Interviewer: A tryptophan, with another right beside it, marks this site on the Mur ligase C-terminal domain-containing protein from Chloroflexota. The binder is an 85-residue minibinder.

Target sequence: MTCATRWPRWWCVGEASGITVIDDYAHHPTEIQATLAAARQRFPGRRLWAVWQPHTFSRTRLMLDEFAASFAQADRVIALDIYASREADDPGINTAVVVERMGHSGAVYIPDRRTAAEYLLERLRPDDIVLTLGAGDGDAVGRWVLEGLQLTQGIKR

Starting binder: MTEEEALRIADEIIENRVGEFIKKAKKREEFDPDIDGDEELREFIDFIKEYIELFFKVAGLAPDKEELSRSVEARARRFLRRLSR

The predicted pose of the binder on its target:
């Protein structure tokens, strides 16, 4: 099953080594839940990695509990640093706080996008789905994962 | 979440997703929002209907499915016409 037969092609970033990468603009907690539910329906039985970049400090603070409750349908969660947009830094909230509140055994806080891509490349298996979520620049993680998978296709481990 | 709040958020979701669709379609030089036969447009519209239905379900609401589907499509097509000019 290819990404384009299961997900709209305009959000399909690509496929490599049996791994599917999708990017979705969802940044409201209810949107995240709906996107994960859609992924479960369209990719049944596949392991789902949610790579989440929260959009703005104010939204993350305002909706902390809602965000923490949004990832139940993901098997794994990588929580990136908050995308500030035009906001000043807010020391009262970071994504690690949300991860602790989640209580999700598969969730990890990895603030740096390149570190998150490396983490994924070490752990992804054929049939995994990588879903990048957010309205900022966290989609780069998915692109870097595909690039890394394509490079390793010529070097068997 | 109230129905009124969910409708406002859903409208924003539809507009944002239409905007993204138009941006990607313009790279391909290949859509007319009023053409019924466009497979990519139909896939997009069908996905948005399904997505908004899930959004309302997650929000704890149970709108009439057929009415919601018609409203979403009409709204998406209006945004497509407006944003593709």
């Amino acid at each position: 099953m290819t990404c384009a037969t299961r997900w709209p092609r305009w959000w399909c970033v690509g496929e490599a080594s049996g791994i599917t990468v999708i990017d979705d603009y969802a940044h409201h907690p209810t949107e995240i839940q709906a996107t994960l539910a859609a992924a479960r329906q369209r990719f049944p039985g596949r392991r789902l990695w949610a790579v989440w970049q929260p959009h703005t400090f104010s939204r993350t603070r305002l909706m902390l509990d809602e965000f923490a409750a949004s990832f139940a349908q993901a098997d794994r969660v990588i929580a990136l640093d908050i995308y500030a947009s035009r906001e000043a830094d807010d020391p009262g909230i970071n994504t690690a706080v949300v991860v602790e509140r989640m209580g999700h055994s598969g969730a990890v806080y990895i603030p740096d996008r390149r570190t998150a891509a490396e983490y994924l490349l070490e752990r992804l298996r054929p049939d995994d789905i990588v879903l990048t979520l957010g309205a900022g620049d966290g989609d780069a993680v998915g692109r870097w994962v595909l690039e890394g998978l394509q490079l390793t296709q010529g070097i068997k481990r | 979440m109230t129905e009124e709040e969910a409708l406002r958020i859903a409208d924003e979701i539809i507009e944002n997703r239409v905007g993204e669709f138009i941006k990607k379609a313009k790279k391909r030089e290949e859509f007319d929002p009023d053409i019924d036969g466009d497979e990519e447009l139909r896939e997009f519209i069908d996905f948005i209907k399904e997505y908004i239905e899930l959004f309302f379900k997650v929000a704890g609401l149970a709108p009439d499915k057929e009415e919601l589907s018609r409203s979403v499509e009409a709204r998406a097509r209006r945004f497509l016409r407006r944003l593709s000019r």

How do they meet?

Designer: That tryptophan is the target's Trp10, and its neighbor is Trp11. The binder's first helix runs past them toward the target's Asp24, Tyr25 and His28. Its second helix also touches the pair and lies along the target helix spanning Thr30 to Arg42. Every structure and every gain, loss or tie here is a computational estimate, not a measurement.

Interviewer: Each variant is compared with the baseline, the best design so far. What about Arg17Lys with Lys24Phe, in the binder's first helix?

Designer: Arg17 rests on the target's Trp11 and forms a salt bridge with its Asp24, while Lys24 lies against Trp10 and hydrogen-bonds to its backbone. Predicted binding is stronger, and both mutations enter the baseline. Lys17 keeps the arginine's contacts, and Phe24 covers the target's Arg9 as well as Trp10. The ring may outweigh the lost hydrogen bond and the loss of binder Glu43's salt bridge to Arg9, but this variant cannot separate the mutations.

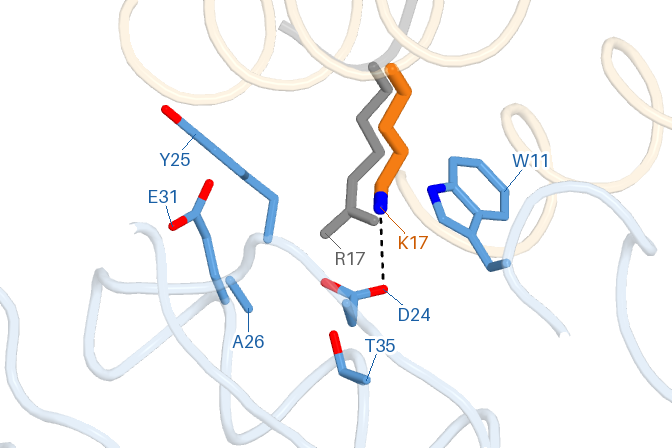
Arg17Lys near the target's Trp11 and Asp24, with the old side chain gray, the new one orange and target residues blue. The close-ups each come from a single predicted structure, whose polar contacts are dashed; a bond that most other predictions lack is treated as absent in the text.

Interviewer: And Phe21Met with Glu43Leu?

Designer: Both original residues, one from each helix, touch the target's Trp10. Predicted binding is essentially unchanged, so the baseline stands. Met21 still reaches Trp10, while Leu43 has no consistent partner, suggesting that Glu43's contact is dispensable.

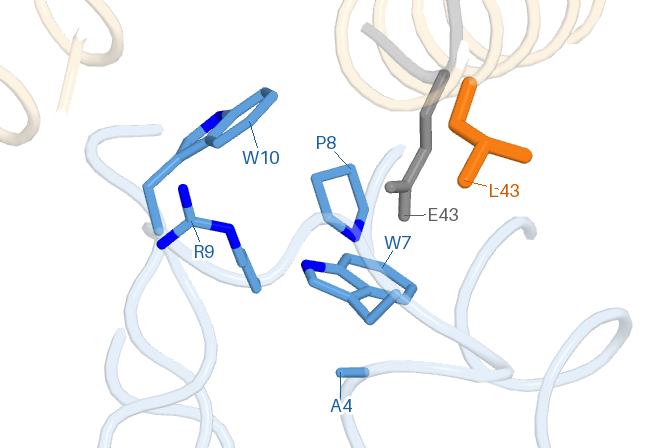
Glu43Leu with the target's Arg9 and Trp10.

Interviewer: What happens with Glu40Tyr and Glu43Met, in the second helix?

Designer: In the baseline, Glu40 forms a salt bridge with the target's Arg9, and Glu43 leans on Trp10. The pair is predicted to impair binding. Tyr40 only grazes Arg9, and Met43 makes no lasting contact. Since leucine at 43 appears tolerated, the missing salt bridge is the likelier cause.

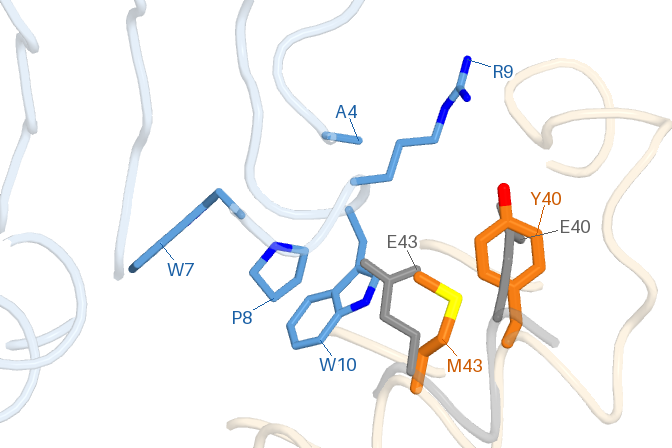
Glu43Met and Glu40Tyr near the target's Arg9 and Trp10.

Interviewer: How does Lys17Trp fare alone?

Designer: Lys17 lies on the target's Trp11 and pairs with Asp24. With tryptophan, predicted binding is weaker. The ring touches Trp11 but offers the aspartate no positive charge. Its bulk may also shift the fit: the binder's Phe55 gains Ala34, but its Glu43, Phe44 and Val58 lose touch with Trp10, Trp11 and Thr30, respectively.

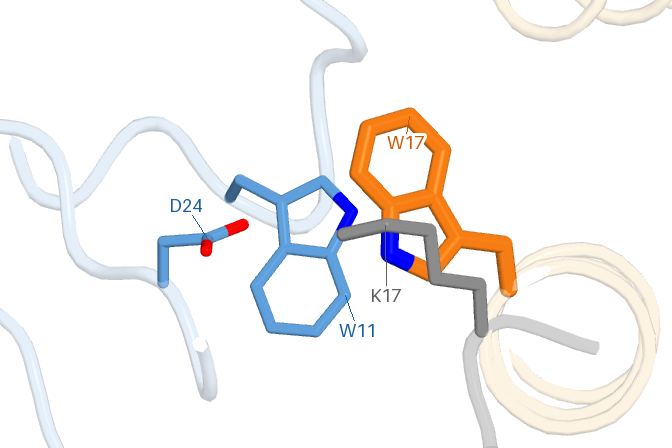
Lys17Trp beside the target's Trp11 and Asp24.

Interviewer: Suppose Glu40Tyr comes with Val58Leu.

Designer: Glu40 pairs with the target's Arg9, and Val58, farther along the second helix, touches Thr30 and Gln33. This combination is predicted to impair binding. Tyr40 now lies against Arg9 and hydrogen-bonds to it, while Leu58 contacts Gln33 and Ala34. Both Tyr40 variants give up a charge pair, a plausible shared cost, though the larger leucine could contribute.

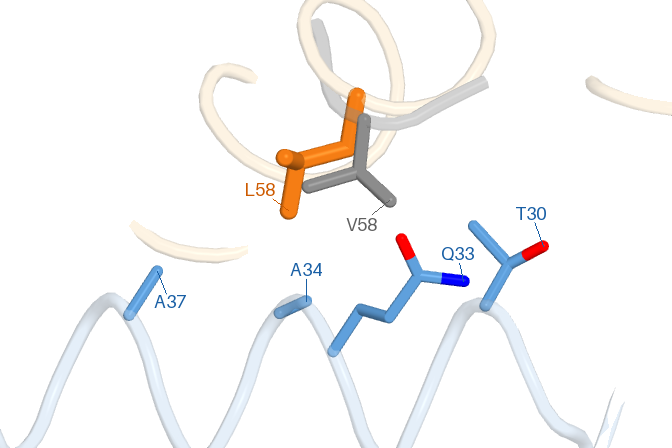
Val58Leu among the target's Thr30, Gln33, Ala34 and Ala37.

Interviewer: What does Asn16Arg do?

Designer: Asn16, in the binder's first helix, only brushes the target's Tyr25. Predicted binding is much stronger with arginine, which joins the baseline. Arg16 lies against Tyr25 and forms a salt bridge with the target's Glu31. Its length and charge seem to suit a spot where an aromatic ring and an acid sit close together.

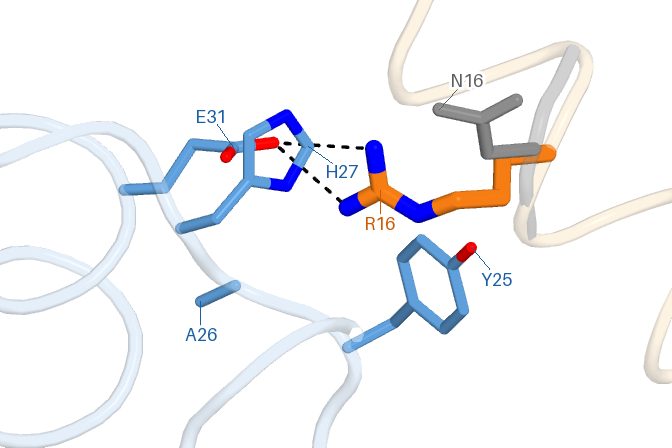
Asn16Arg with the target's Tyr25 and Glu31.

Interviewer: What about Phe21His with Tyr51Pro?

Designer: Phe21 touches the target's Trp10. Tyr51, in the second helix, rests on Ala34 and Thr35 and hydrogen-bonds to Thr35 and the backbone of Glu31. Predicted binding is far weaker, and the binder's placement is too uncertain to read contacts. Proline probably disrupts the helix besides removing the ring, but the more polar histidine may share the blame.

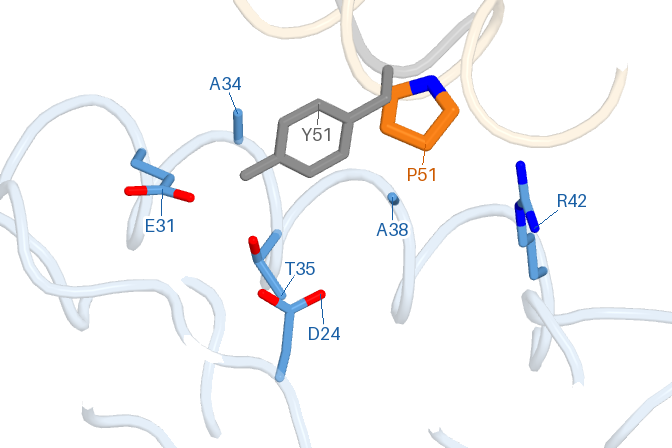
Tyr51Pro near the target's Glu31, Ala34 and Thr35.

Interviewer: And Phe24Leu with Phe47Met?

Designer: The binder's Phe24 covers the target's Arg9 and Trp10, and its Phe47 sits among Trp7, Pro8, Trp11 and Arg42. Replacing both is predicted to impair binding severely. Leu24 retains only Trp10, Met47 keeps just Pro8 and Trp11, and the binder's Glu50 loses a hydrogen bond to Gln41. Flat rings probably cover these tryptophans and arginines better, though either mutation could dominate.

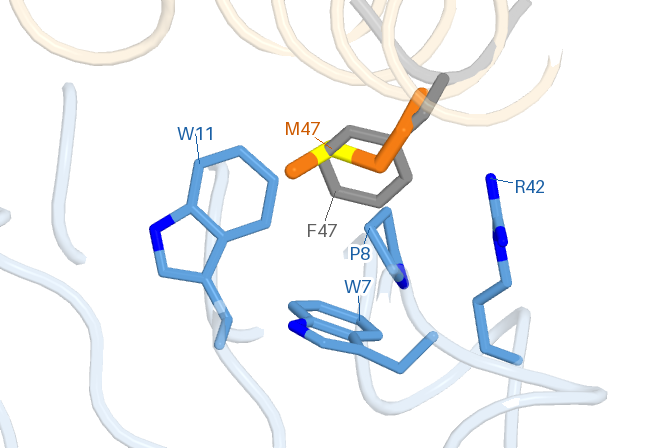
Phe47Met among the target's Trp7, Pro8, Trp11 and Arg42.

Interviewer: Where do Glu50Lys and Leu54Ala lead?

Designer: In the second helix, Glu50 hydrogen-bonds to the target's Gln41 and pairs with Arg42, while Leu54 lies over Ala37, Ala38 and Gln41. The variant's predicted binding is much weaker, with no reliable arrangement of the complex. Lysine could repel Arg42, and alanine could leave a nonpolar patch uncovered; their effects are not separated.

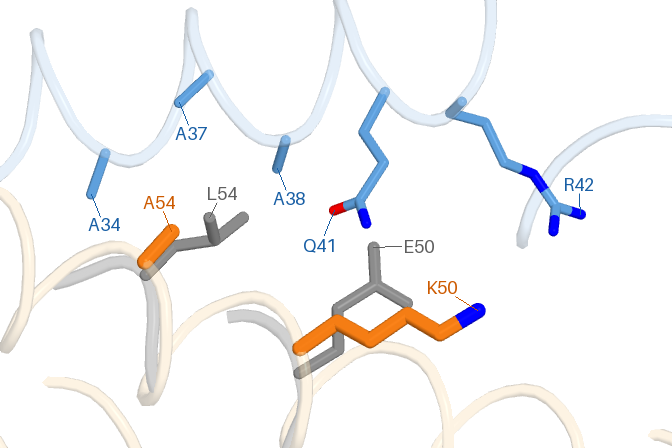
Leu54Ala and Glu50Lys facing the target's Ala37, Ala38, Gln41 and Arg42.

Interviewer: How about Glu20Leu with Glu40Asp?

Designer: The baseline's Glu20, in the first helix, hydrogen-bonds to the target's Trp11, and Glu40 pairs with Arg9. Together the mutations are predicted to impair binding. Leu20 touches Trp11 without that bond, while Asp40 preserves the salt bridge. The lost hydrogen bond is one candidate, and poorer geometry from the shorter acid is another.

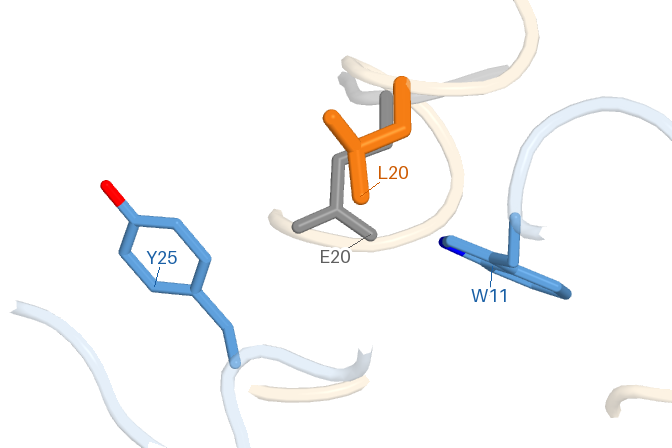
Glu20Leu beside the target's Trp11 and Tyr25.

Interviewer: What follows from Arg16Gln with Phe55Lys?

Designer: Arg16 engages the target's Tyr25 and Glu31, and Phe55, in the second helix, rests against Thr30 and Glu31. Predicted binding is far weaker, and no dependable pose emerges. Glutamine cannot form the salt bridge, and lysine replaces a broad nonpolar ring with a flexible charged chain. Either could matter.

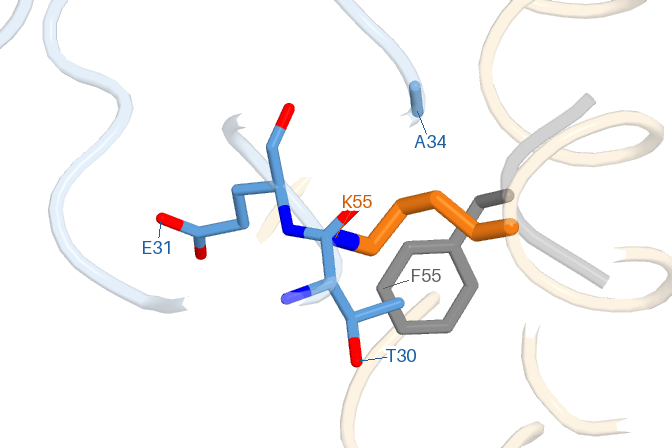
Phe55Lys near the target's Thr30, Glu31 and Ala34.

Interviewer: And Tyr51Phe with Val58Ala?

Designer: Tyr51 sits on the target's Ala34 and Thr35, with hydrogen bonds to Thr35 and the Glu31 backbone. Val58 touches Thr30 and Gln33. These mutations are predicted to improve binding, and both are carried forward. Phe51 nestles against Glu31, Ala34 and Thr35, Ala58 keeps Gln33, and the binder's Leu54 gains Ala34. Trimming both side chains may let the helix settle more snugly, though neither can be credited alone.

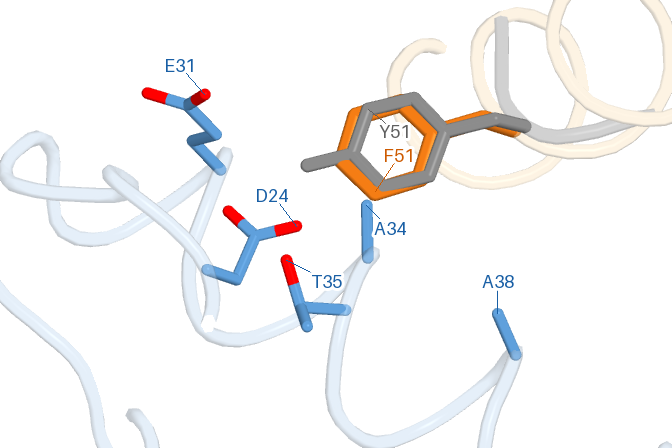
Tyr51Phe with the target's Glu31, Ala34 and Thr35.

Interviewer: What does Phe24Tyr change?

Designer: The binder's Phe24 lies against the target's Arg9 and Trp10. Predicted binding stays about level, so phenylalanine remains. Tyrosine makes the same contacts, suggesting that the ring does the work and the hydroxyl adds little.

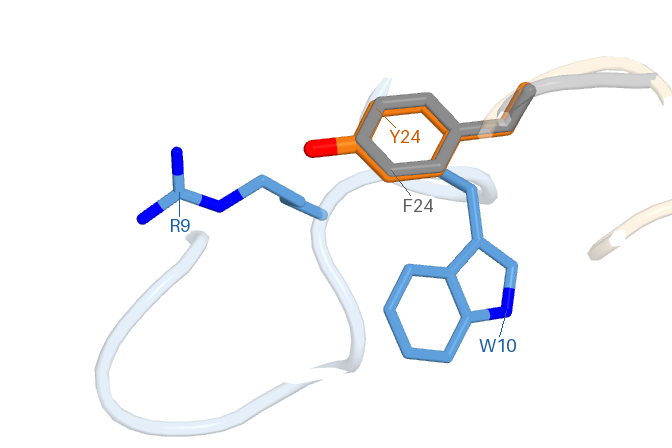
Phe24Tyr against the target's Arg9 and Trp10.

Interviewer: And if Lys17Leu accompanies Phe24Tyr?

Designer: Lys17 contacts the target's Trp11 and Asp24, and Phe24 contacts Arg9 and Trp10. Here predicted binding is much weaker. Tyr24 keeps its partners, but Leu17 retains only Trp11. The binder's Phe44 also loses Trp11, and its Glu50 loses the hydrogen bond to Gln41. Because Phe24Tyr alone is neutral, the evidence points to Lys17Leu, probably through the missing salt bridge to Asp24.

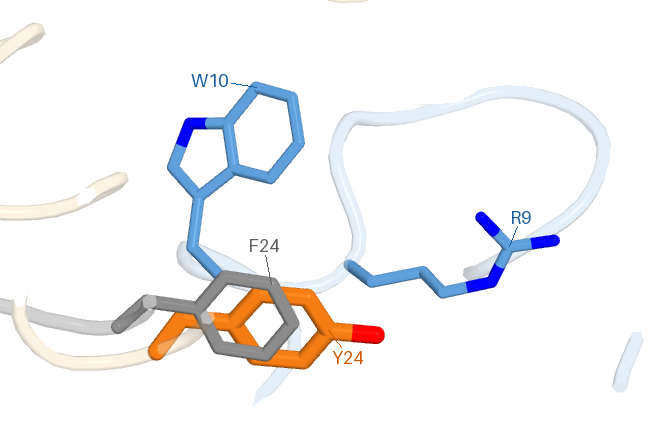
Phe24Tyr beside the target's Arg9 and Trp10.

Interviewer: What about Phe24Ile with Phe55Arg?

Designer: Phe24 covers the target's Arg9 and Trp10, while Phe55 meets Thr30 and Glu31. The pair is predicted to impair binding greatly, leaving the binder without a trustworthy placement. Losing aromatic surface at both ends of the site is a plausible cause. As with lysine at 55, a companion mutation obscures the arginine's own effect.

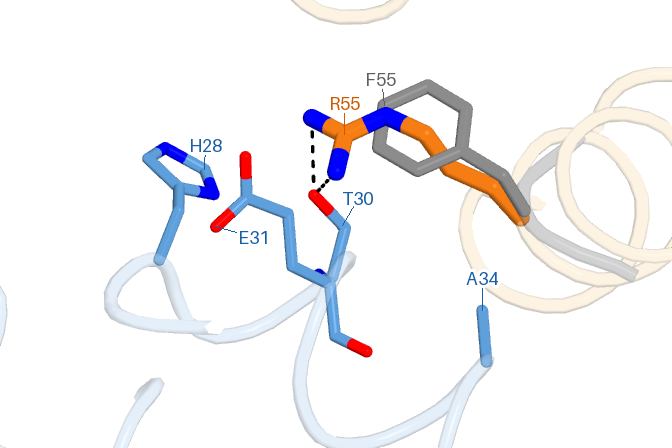
Phe55Arg near the target's His28, Thr30, Glu31 and Ala34.

Interviewer: How does Arg16Glu compare?

Designer: Arg16 lies on the target's Tyr25 and pairs with Glu31. With the charge reversed, predicted binding is weaker. Glu16 still touches Tyr25, and the binder's Glu20 adds close contact with Trp11, but the salt bridge disappears. That supports a role for positive charge at 16.

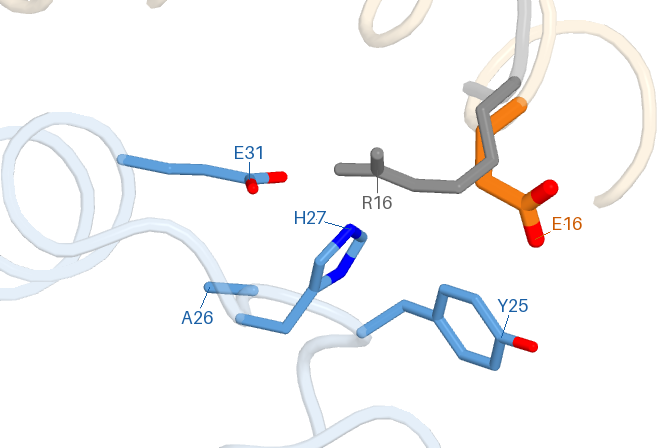
Arg16Glu with the target's Tyr25 and Glu31.

Interviewer: And Lys17Arg?

Designer: Lys17 rests on the target's Trp11 and pairs with Asp24. Restoring arginine leaves predicted binding much the same, so lysine stays. Arg17 keeps both contacts and adds a salt bridge to Glu31, and the binder's Glu20 settles against Trp11. The contacts do not explain why this brings no gain. The tie does hint that Lys24Phe drives the improvement in the first variant, although the surrounding sequence differs.

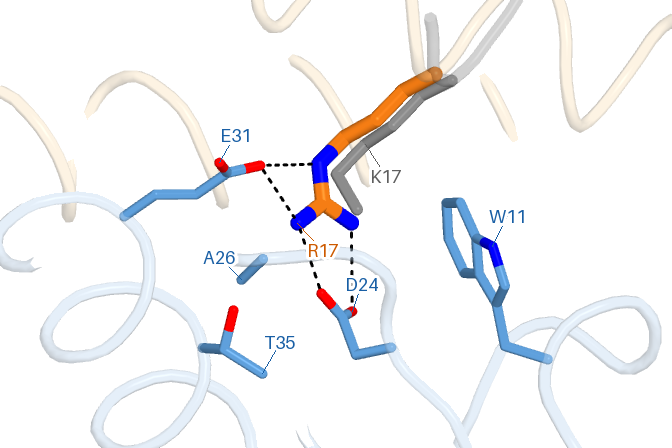
Lys17Arg among the target's Trp11, Asp24 and Glu31.

Interviewer: Which design comes out best overall?

Designer: The one carrying Asn16Arg, Arg17Lys, Lys24Phe, Tyr51Phe and Val58Ala. Its predicted binding is far stronger than the starting binder's, and its interface is modelled with confidence.

Final binder: MTEEEALRIADEIIERKVGEFIKFAKKREEFDPDIDGDEELREFIDFIKEFIELFFKAAGLAPDKEELSRSVEARARRFLRRLSR

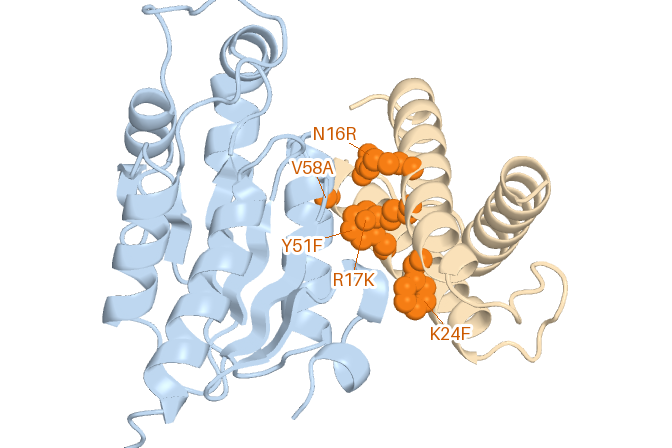
The whole final complex, with the target pale blue, the binder pale orange and side chains that differ from the start as orange spheres.

Interviewer: What does this target want from a binder?

Designer: The predictions favor positive side chains at binder positions 16 and 17: arginine facing the target's Tyr25 and Glu31, and lysine or arginine between Trp11 and Asp24. These have the clearest support from single mutations. Around the target's tryptophans, they favor phenylalanine or tyrosine at 24 and phenylalanine at 47, alongside the binder's Phe21 and Phe44, although methionine at 21 seems acceptable and position 43 looks flexible.

On evidence from paired mutations, they favor Phe51, Leu54, Phe55 and a small residue at 58 along the target's helix, with binder glutamates at 20, 40 and 50 meeting Trp11, Arg9 and Arg42, respectively. They argue against uncharged residues at 17 and an acid at 16. Less certainly, they discourage tyrosine at 40, proline at 51, positive charge at 50 or 55, and replacing the rings at 24 and 47 with aliphatic side chains.